# Substitutions in an antibody Fv against a bacterial GIY-YIG domain-containing protein

The target is a bacterial GIY-YIG domain-containing protein: MQDEARIWSLYVIECDDGSCYTGISPDPVKRYENHCAGRGAAYTRSHKPRALLVSEPVGTYSEALRREWQVKRLSKAAKQKFVLDPGALPPPPEDGRTCLGRKRR

The starting Fv, numbered sequentially along each chain, is: VH: EVQLQQSGAELVRPGALVKLSCKASGFSSRYTSAHWVKQRPEQGLELIGWIRHANGFTIYDPKFQDKASITADTSSNTAYLQLSSLTSEDTAVYYCARRLRVFRGYWGQGTTLTVSS VL: DIKMTQSPSSMSASLGESVTITCKASRDIYRFLSWYQQKPWKSPKTLIYYTDFLSDGVPSRFSGSGSGQDYSLTISSLESDDTATYYCLQNLMPPITFGSGTKLELK

Modelled complex:
Amino acid sequence: MQDEARIWSLYVIECDDGSCYTGISPDPVKRYENHCAGRGAAYTRSHKPRALLVSEPVGTYSEALRREWQVKRLSKAAKQKFVLDPGALPPPPEDGRTCLGRKRR
Amino acid sequence: EVQLQQSGAELVRPGALVKLSCKASGFSSRYTSAHWVKQRPEQGLELIGWIRHANGFTIYDPKFQDKASITADTSSNTAYLQLSSLTSEDTAVYYCARRLRVFRGYWGQGTTLTVSS
Amino acid sequence: DIKMTQSPSSMSASLGESVTITCKASRDIYRFLSWYQQKPWKSPKTLIYYTDFLSDGVPSRFSGSGSGQDYSLTISSLESDDTATYYCLQNLMPPITFGSGTKLELK
């Protein structure tokens, strides 16, 4: 068994309405693909995934849960900054912006 | 601001062992992987391997599995590359690269290793 | 591991021209592709991340595009400072993998 080497990742999905869905998984790419296929969560079934924005290893399940909680509690502006990188880019302008700060098509 | 500072140039004899370092500042190492990359003169980039800082899990390119040992010290935000049984084929510039978020990667300035008798 | 196939391996172009470098991944990398510039004896410098986001301080004559497995870097209005080797890199998942590089020379 290789379970002690299992690393949980934080992921953030941009949905087609510009909202973001945050989750954790030991295989964030596979999890994203399941969301895209409608096999993920209720939220992403009614708000279809548009992009995988964040996929980063965190650590143990408990560490990833704490990280997920921190990210879910961020304001919209702070989450956009988190998604774009630590190093503190200013928040993007509001109105028509996605969680990346790009205007929707 | 994210910065990766690598240790200084090394001149070593064949058969020796060397340990290179890469210290990161401006972000938490718990969320990143450190990668080590080799570039011989006028050659492309070759991955040596990488380490997850959170738990020390490592993966090596098969070419380097018996050559390299990658470690990390989370408290000092530093990753290490140890190269053993050095030969002239190991003469190269060695870069560390850190992935902070899926969108960005950062590179150190490089460490020149010269293996000469 | 995700293989990155970059082309061309080298090219020559004149000042003011536009050039395009391509990179193909062995699987969908969901736009997790970066472009790096490396001048002789220097470390790589990030130009573009997540397909089309310019890194800070990078001129807007650099642009990226692509999706799925196919990505490109375009450099418009070439300047002499653009002489360098350009690499693509996928950062969807470790290990990070690189294209073989494109050496750009001005005529």
């Amino acid at each position: 068994m290789q379970d002690e080497a299992r690393i949980w990742s934080l992921y953030v999905i941009e949905c087609d309405d510009g909202s973001c869905y945050t989750g954790i998984s030991p295989d964030p790419v596979k999890r994203y693909e399941n969301h895209c296929a409608g096999r993920g969560a209720a939220y992403t079934r009614s708000h279809k995934p548009r992009a995988l924005l964040v996929s980063e290893p965190v650590g143990t399940y408990s560490e990833a849960l704490r990280r997920e909680w921190q990210v879910k509690r961020l304001s919209k502006a702070a989450k956009q900054k988190f998604v774009l990188d630590p190093g503190a880019l200013p928040p993007p302008p509001e109105d028509g912006r996605t969680c990346l700060g790009r205007k929707r098509r | 601001e994210v910065q990766l500072q690598q240790s200084g140039a090394e001149l070593v004899r064949p058969g020796a062992l060397v340990k290179l370092s890469c210290k990161a500042s401006g972000f938490s190492s718990r969320y990143t992987s450190a990668h080590w990359v080799k570039q011989r003169p006028e050659q492309g980039l070759e991955l040596i391997g990488w380490i997850r800082h959170a738990n020390g899990f490592t993966i090596y390119d098969p070419k380097f599995q018996d050559k390299a040992s990658i470690t990390a010290d989370t408290s000092s935000n530093t990753a290490y590359l140890q190269l053993s049984s050095l030969t002239s084929e190991d003469t190269a510039v060695y870069y560390c690269a850190r992935r902070l978020r899926v969108f960005r990667g950062y590179w150190g300035q490089g460490t020149t290793l010269t293996v000469s008798s | 591991d995700i293989k990155m196939t970059q082309s061309p391996s080298s090219m020559s172009a004149s000042l003011g021209e536009s050039v395009t470098i391509t990179c193909k991944a062995s699987r969908d990398i969901y736009r997790f592709l970066s472009w790096y510039q490396q001048k002789p004896w220097k470390s790589p410098k990030t130009l573009i991340y997540y397909t089309d986001f310019l890194s800070d301080g990078v001129p807007s004559r650099f642009s990226g595009s692509g999706s799925g497995q196919d990505y490109s870097l375009t450099i418009s209005s070439l300047e002499s400072d653009d002489t360098a080797t350009y690499y693509c890199l996928q950062n969807l998942m470790p290990p990070i993998t690189f294209g073989s590089g494109t050496k750009l020379e001005l005529k």

All structures and outcomes described here are computed predictions about the interface, not measurements.

## Round 1: heavy asparagine 55 and arginine 101 to valine; light arginine 27 to alanine and phenylalanine 32 to methionine

In the starting design, the first reference, heavy Arg101 hydrogen-bonds to the target Phe82 backbone and contacts Asp85 and Pro86, while heavy Asn55 has no steady partner. Light Arg27 forms a salt bridge with target Glu33, and light Phe32 lies against target Leu52 and Leu53.

With these substitutions in place, the Fv is predicted to bind far worse. It cannot be reliably positioned on the target, and no single substitution can be blamed.

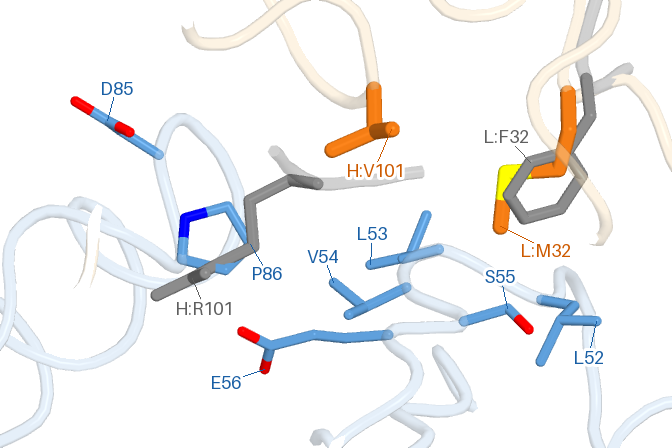
Light phenylalanine 32 to methionine and heavy arginine 101 to valine, with old side chains gray, new ones orange, and target residues including Leu52 and Asp85 blue. The close-ups each come from a single predicted structure, whose polar contacts are dashed; the text goes by what most predictions agree on, which may be fewer bonds.

## Round 2: light leucine 92 to alanine

Light Leu92, in CDR-L3, rests on target Val29. Shortening it to alanine produces much weaker predicted binding. No dependable complex emerges, suggesting that a methyl group is too small to maintain this hydrophobic contact.

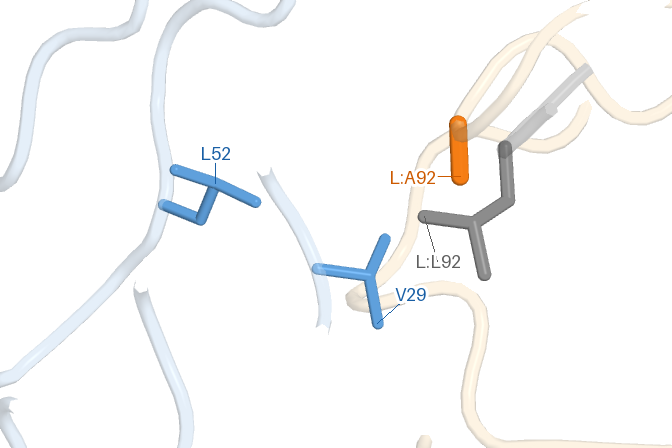
Light leucine 92 to alanine, with target Val29 and Leu52.

## Round 3: heavy phenylalanine 57 to leucine

Heavy Phe57, in CDR-H2, makes no consistent target contact. The leucine variant is predicted to be the stronger binder and becomes the reference. Leucine packs against target Ile7 and Pro57, perhaps because its smaller, branched side chain fits this nonpolar patch better than a rigid ring.

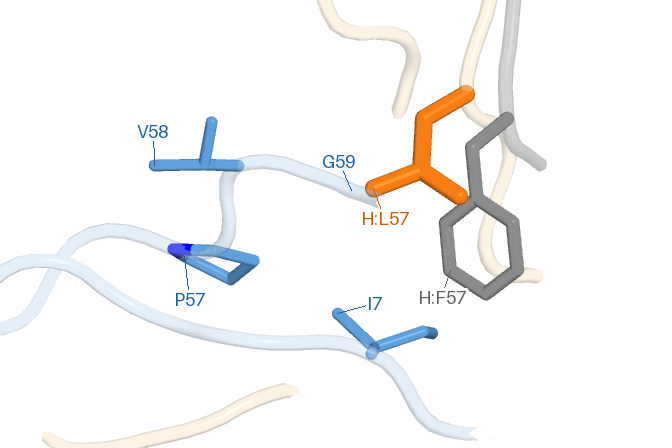
Heavy phenylalanine 57 to leucine, with target Ile7 and Pro57 and the old binder overlaid on the new pose.

## Round 4: heavy phenylalanine 103 to leucine; light arginine 27 to serine, phenylalanine 32 to tyrosine and aspartate 56 to asparagine

Heavy Phe103 grazes target Leu53 and Leu84. Light Arg27 pairs with target Glu33, light Phe32 covers target Leu52 through Val54, and light Asp56 has no regular partner.

After these substitutions, the complex is expected to form far less readily. Its geometry is unresolved. Removing a salt bridge or adding a hydroxyl beside nonpolar residues could contribute, but neither is isolated.

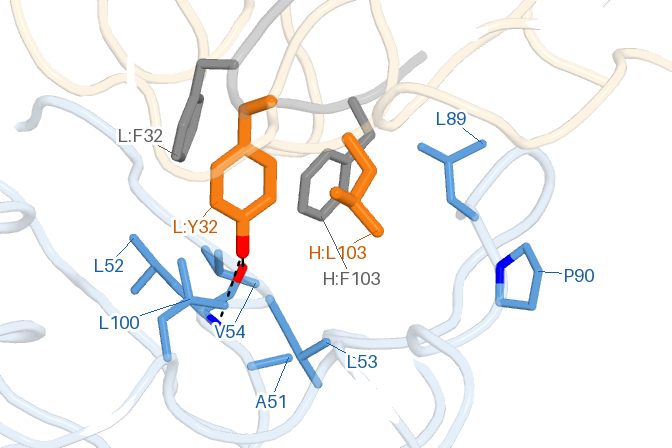
Light phenylalanine 32 to tyrosine and heavy phenylalanine 103 to leucine, with target Leu52, Leu53 and Val54.

## Round 5: heavy tyrosine 31 to tryptophan

Heavy Tyr31, in CDR-H1, leans on target Arg67. Modelling suggests that the Fv gains affinity with tryptophan, which is carried forward. The larger ring has no steady contact here, although light Phe32 now reaches target Ser55. The benefit may be indirect, as the local contacts do not explain it.

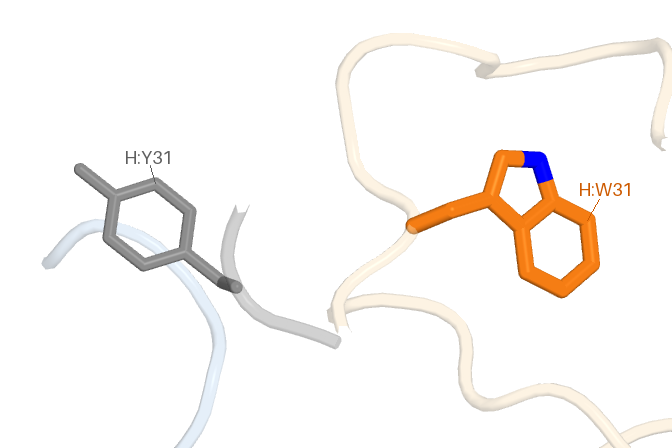
Heavy tyrosine 31 to tryptophan, with the old binder overlaid on the new pose and no target residue close enough to draw.

## Round 6: heavy tryptophan 50 to valine and arginine 99 to leucine; light tyrosine 30 to proline and phenylalanine 53 to methionine

Heavy Trp50 contacts target Pro57, and heavy Arg99 forms a salt bridge with target Asp85. Light Tyr30 sits against target Val29, Tyr32 and Glu33, hydrogen-bonding to the last, while light Phe53 meets target Leu100 and Arg102.

With these substitutions, predicted binding weakens sharply, leaving no credible docking arrangement. Losing three aromatic side chains and a charge together probably removes too much of the interface.

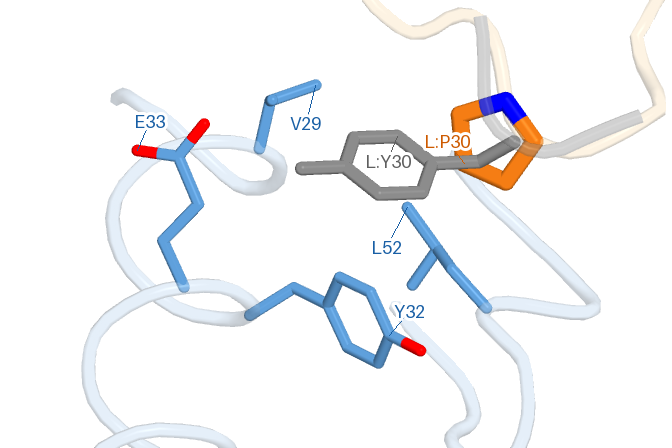
Light tyrosine 30 to proline, with target Val29, Tyr32 and Glu33.

## Round 7: heavy serine 28 to threonine

Heavy Ser28, in CDR-H1, does not steadily engage the target. With threonine in place, the Fv is predicted to bind about as well, and serine stays. Threonine also finds no partner, so its extra methyl group apparently adds little.

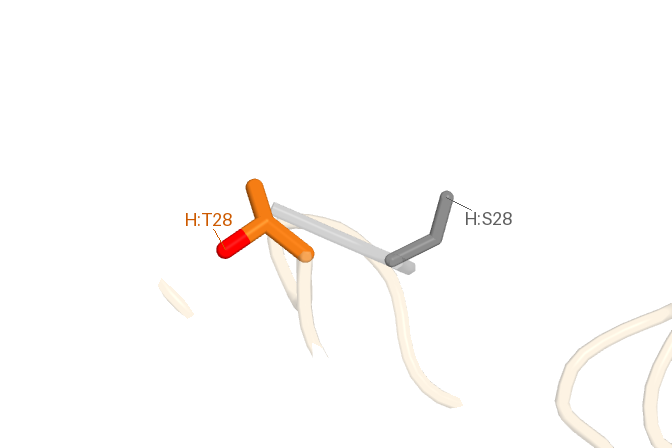
Heavy serine 28 to threonine, with the old binder overlaid on the new pose and no target residue within drawing range.

## Round 8: light tyrosine 50 to phenylalanine

Light Tyr50, in CDR-L2, hydrogen-bonds to the target Leu52 backbone and touches Leu53. Phenylalanine leaves computed binding essentially unaltered and is not adopted. Its ring only brushes both leucines, suggesting that the hydroxyl's bond contributes little overall.

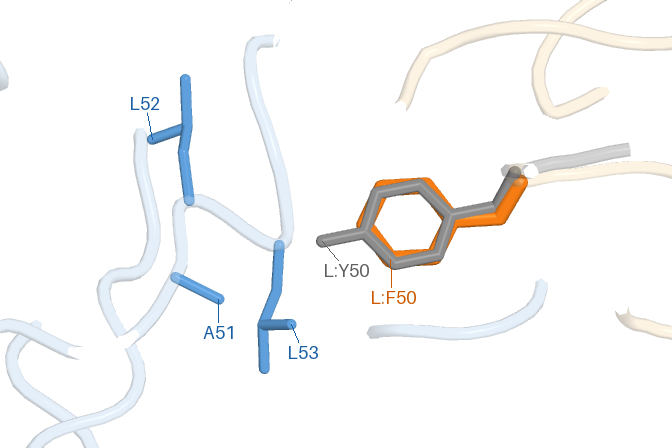
Light tyrosine 50 to phenylalanine, with target Ala51, Leu52 and Leu53.

## Round 9: heavy threonine 32 to serine; light tyrosine 30 to glutamate, phenylalanine 53 to leucine and leucine 92 to isoleucine

Heavy Thr32 touches target Gly87. Light Tyr30 engages target Val29, Tyr32 and Glu33, light Phe53 contacts target Leu100 and Arg102, and light Leu92 meets target Val29.

Against the reference, this variant is predicted to be a much weaker binder. Its placement is uncertain. The new glutamate might repel target Glu33, though the accompanying substitutions could matter as much.

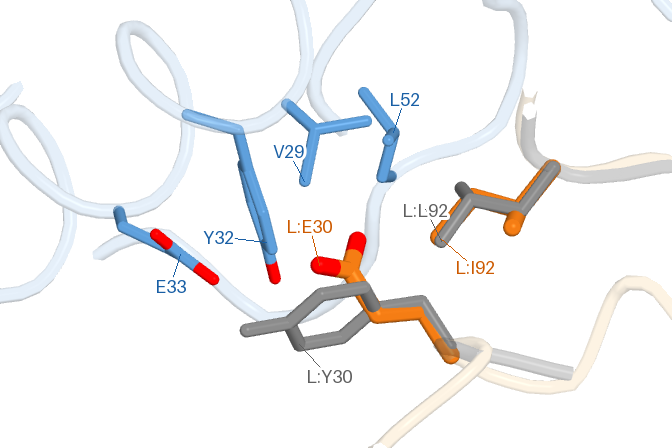
Light tyrosine 30 to glutamate and leucine 92 to isoleucine, overlaid on the earlier pose, with target Val29, Tyr32 and Glu33.

## Round 10: heavy arginine 99 to glutamine

Heavy Arg99, in CDR-H3, pairs with target Asp85. With glutamine, the complex is expected to form about as readily, so arginine remains. Glutamine hydrogen-bonds to the same aspartate, which may make the charge dispensable. Heavy Trp31 also gains contacts with target Val58 and Arg67 as heavy Arg52 leaves them.

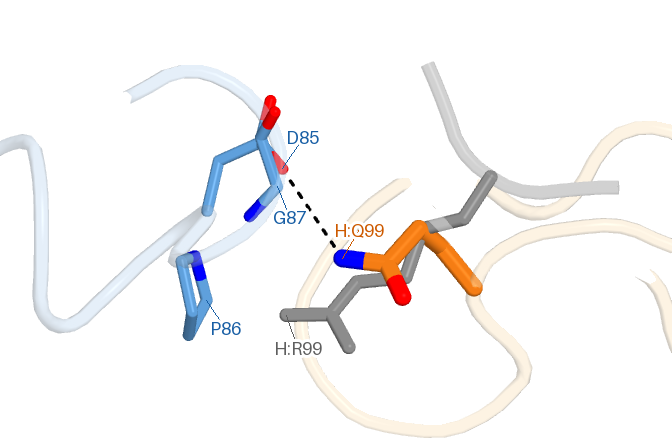
Heavy arginine 99 to glutamine, with target Asp85, Pro86 and Gly87.

## Round 11: light arginine 31 to serine

Light Arg31, in CDR-L1, lies near another positive charge, target Arg102. Modelling suggests that the Fv loses considerable affinity with serine. The new residue holds no contact, and the binder shifts on the target. Relieving repulsion should help, so the contacts do not explain the loss; arginine may support the binding orientation.

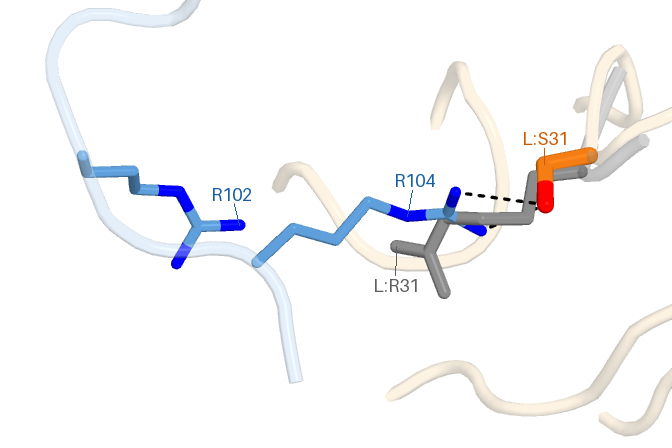
Light arginine 31 to serine, with target Arg102 and Arg104.

## Round 12: light arginine 27 to asparagine

Light Arg27, in CDR-L1, forms a salt bridge with Glu33 on a target helix. With asparagine, predicted binding weakens greatly. The shorter, neutral side chain finds no partner, and light Tyr30 stops packing against Glu33, suggesting that the disturbance spreads along the loop.

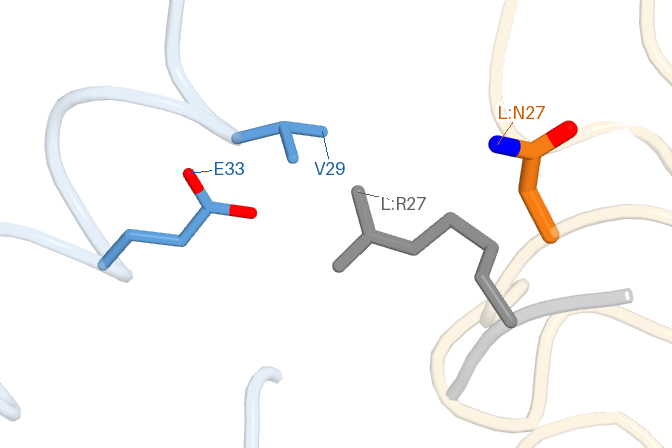
Light arginine 27 to asparagine, with target Val29 and Glu33.

## Round 13: heavy leucine 57 to phenylalanine, valine 102 to leucine and phenylalanine 103 to leucine; light phenylalanine 53 to aspartate

Heavy Leu57 contacts target Ile7, Pro57 and Val58, whereas heavy Val102 and Phe103 currently lack steady partners. Light Phe53 lies against target Leu100 and Arg102.

With these substitutions in place, the Fv is predicted to bind worse, and the reference stands. In a shifted complex, heavy Phe57 meets target Ile7 and Gly59, heavy Leu102 contacts target Asp85, and heavy Leu103 skims target Leu84. Light Asp53 is unengaged, and heavy Asn55 loses target Val58 and Glu63. These losses plausibly outweigh the new contacts.

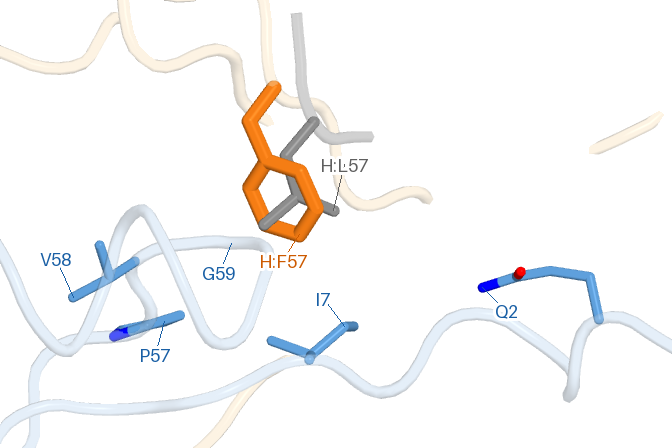
Heavy leucine 57 to phenylalanine, with target Ile7, Pro57, Val58 and Gly59.

## Round 14: heavy threonine 32 to isoleucine; light threonine 51 to alanine, methionine 93 to tyrosine and proline 94 to glutamate

Heavy Thr32 touches target Gly87, and light Met93 touches target Val29. Light Thr51 and Pro94 make no lasting contact.

The variant is predicted to be the stronger binder and becomes the reference. Light Tyr93 keeps the Val29 contact and light Glu94 reaches target Pro57, while heavy Ile32 and light Ala51 are unengaged. Heavy Ser29 gains a hydrogen bond to the target Gly87 backbone, and heavy Trp31 bonds to and packs against target Glu56. Heavy Arg52 stops packing against target Val58 and leaves the like charge of Arg67, and light Arg27 loses its salt bridge. The gain may reflect this broad rearrangement and cannot be assigned to one substitution.

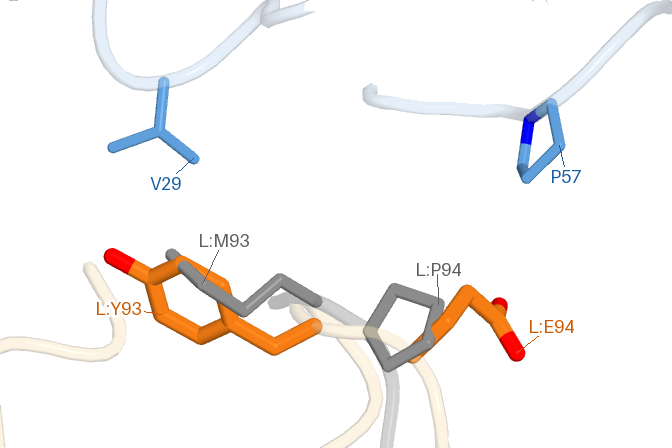
Light methionine 93 to tyrosine and proline 94 to glutamate, with target Val29 and Pro57.

## Round 15: heavy arginine 101 to asparagine

Heavy Arg101, in CDR-H3, now hydrogen-bonds to the target Ser55 backbone. With asparagine, the complex is expected to form about as readily, and arginine is kept. Asparagine has no steady partner, and heavy Trp31 and Ala54 lose target Pro90 and Pro91, respectively, so these contacts appear to contribute little.

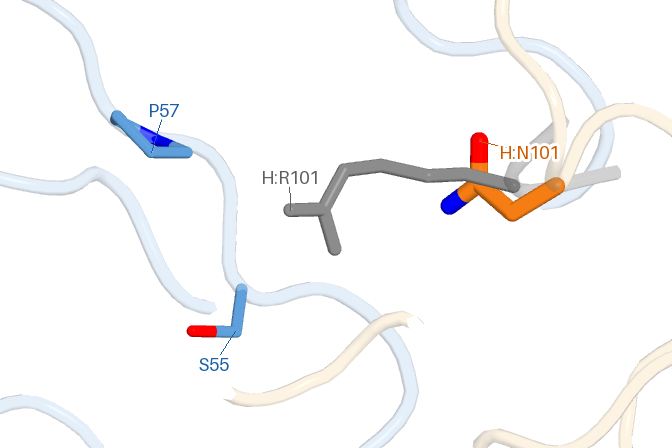
Heavy arginine 101 to asparagine, with target Ser55 and Pro57.

## The final design and what the predictions favor

The best design combines the substitutions of rounds 3, 5 and 14 and is predicted to bind far better than the start: VH: EVQLQQSGAELVRPGALVKLSCKASGFSSRWISAHWVKQRPEQGLELIGWIRHANGLTIYDPKFQDKASITADTSSNTAYLQLSSLTSEDTAVYYCARRLRVFRGYWGQGTTLTVSS VL: DIKMTQSPSSMSASLGESVTITCKASRDIYRFLSWYQQKPWKSPKTLIYYADFLSDGVPSRFSGSGSGQDYSLTISSLESDDTATYYCLQNLYEPITFGSGTKLELK

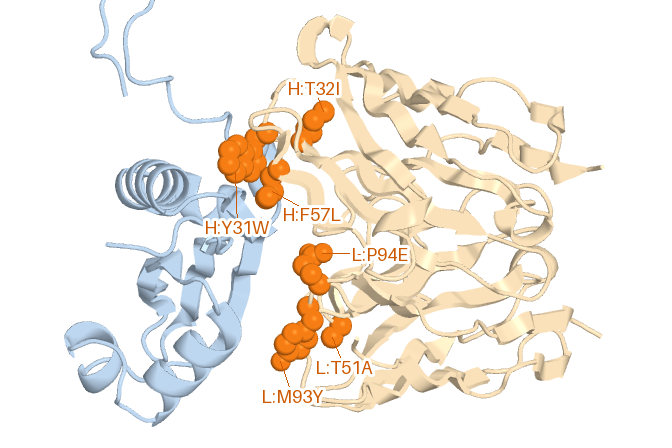
The final complex, with the target pale blue, the binder pale orange, and side chains that differ from the start as orange spheres.

On the light chain, the predictions favor bulky nonpolar or aromatic residues around target Val29: Tyr30, Tyr93 and Leu92, the last supported by a single substitution. Light Phe32 covers the target strand from Leu52 to Ser55. Arginine is preferred at light 27 and 31, although neither holds a steady contact in the final complex.

On the heavy chain, they favor Leu57 against target Ile7 and Pro57, alongside heavy Trp50 and Ile59. They also favor a large aromatic at heavy 31, where tryptophan ultimately spans target Glu56, Val58 and Arg67. Heavy Arg52 and Asn55 supply polar partners for target Glu56 and Glu63, and either arginine or glutamine at heavy 99 serves target Asp85.

Heavy 28, heavy 101 and light 50 tolerate the replacements tried. The predictions disfavor truncating light Leu92, exchanging either CDR-L1 arginine for a short neutral residue, and replacing several contacting aromatic or charged side chains at once.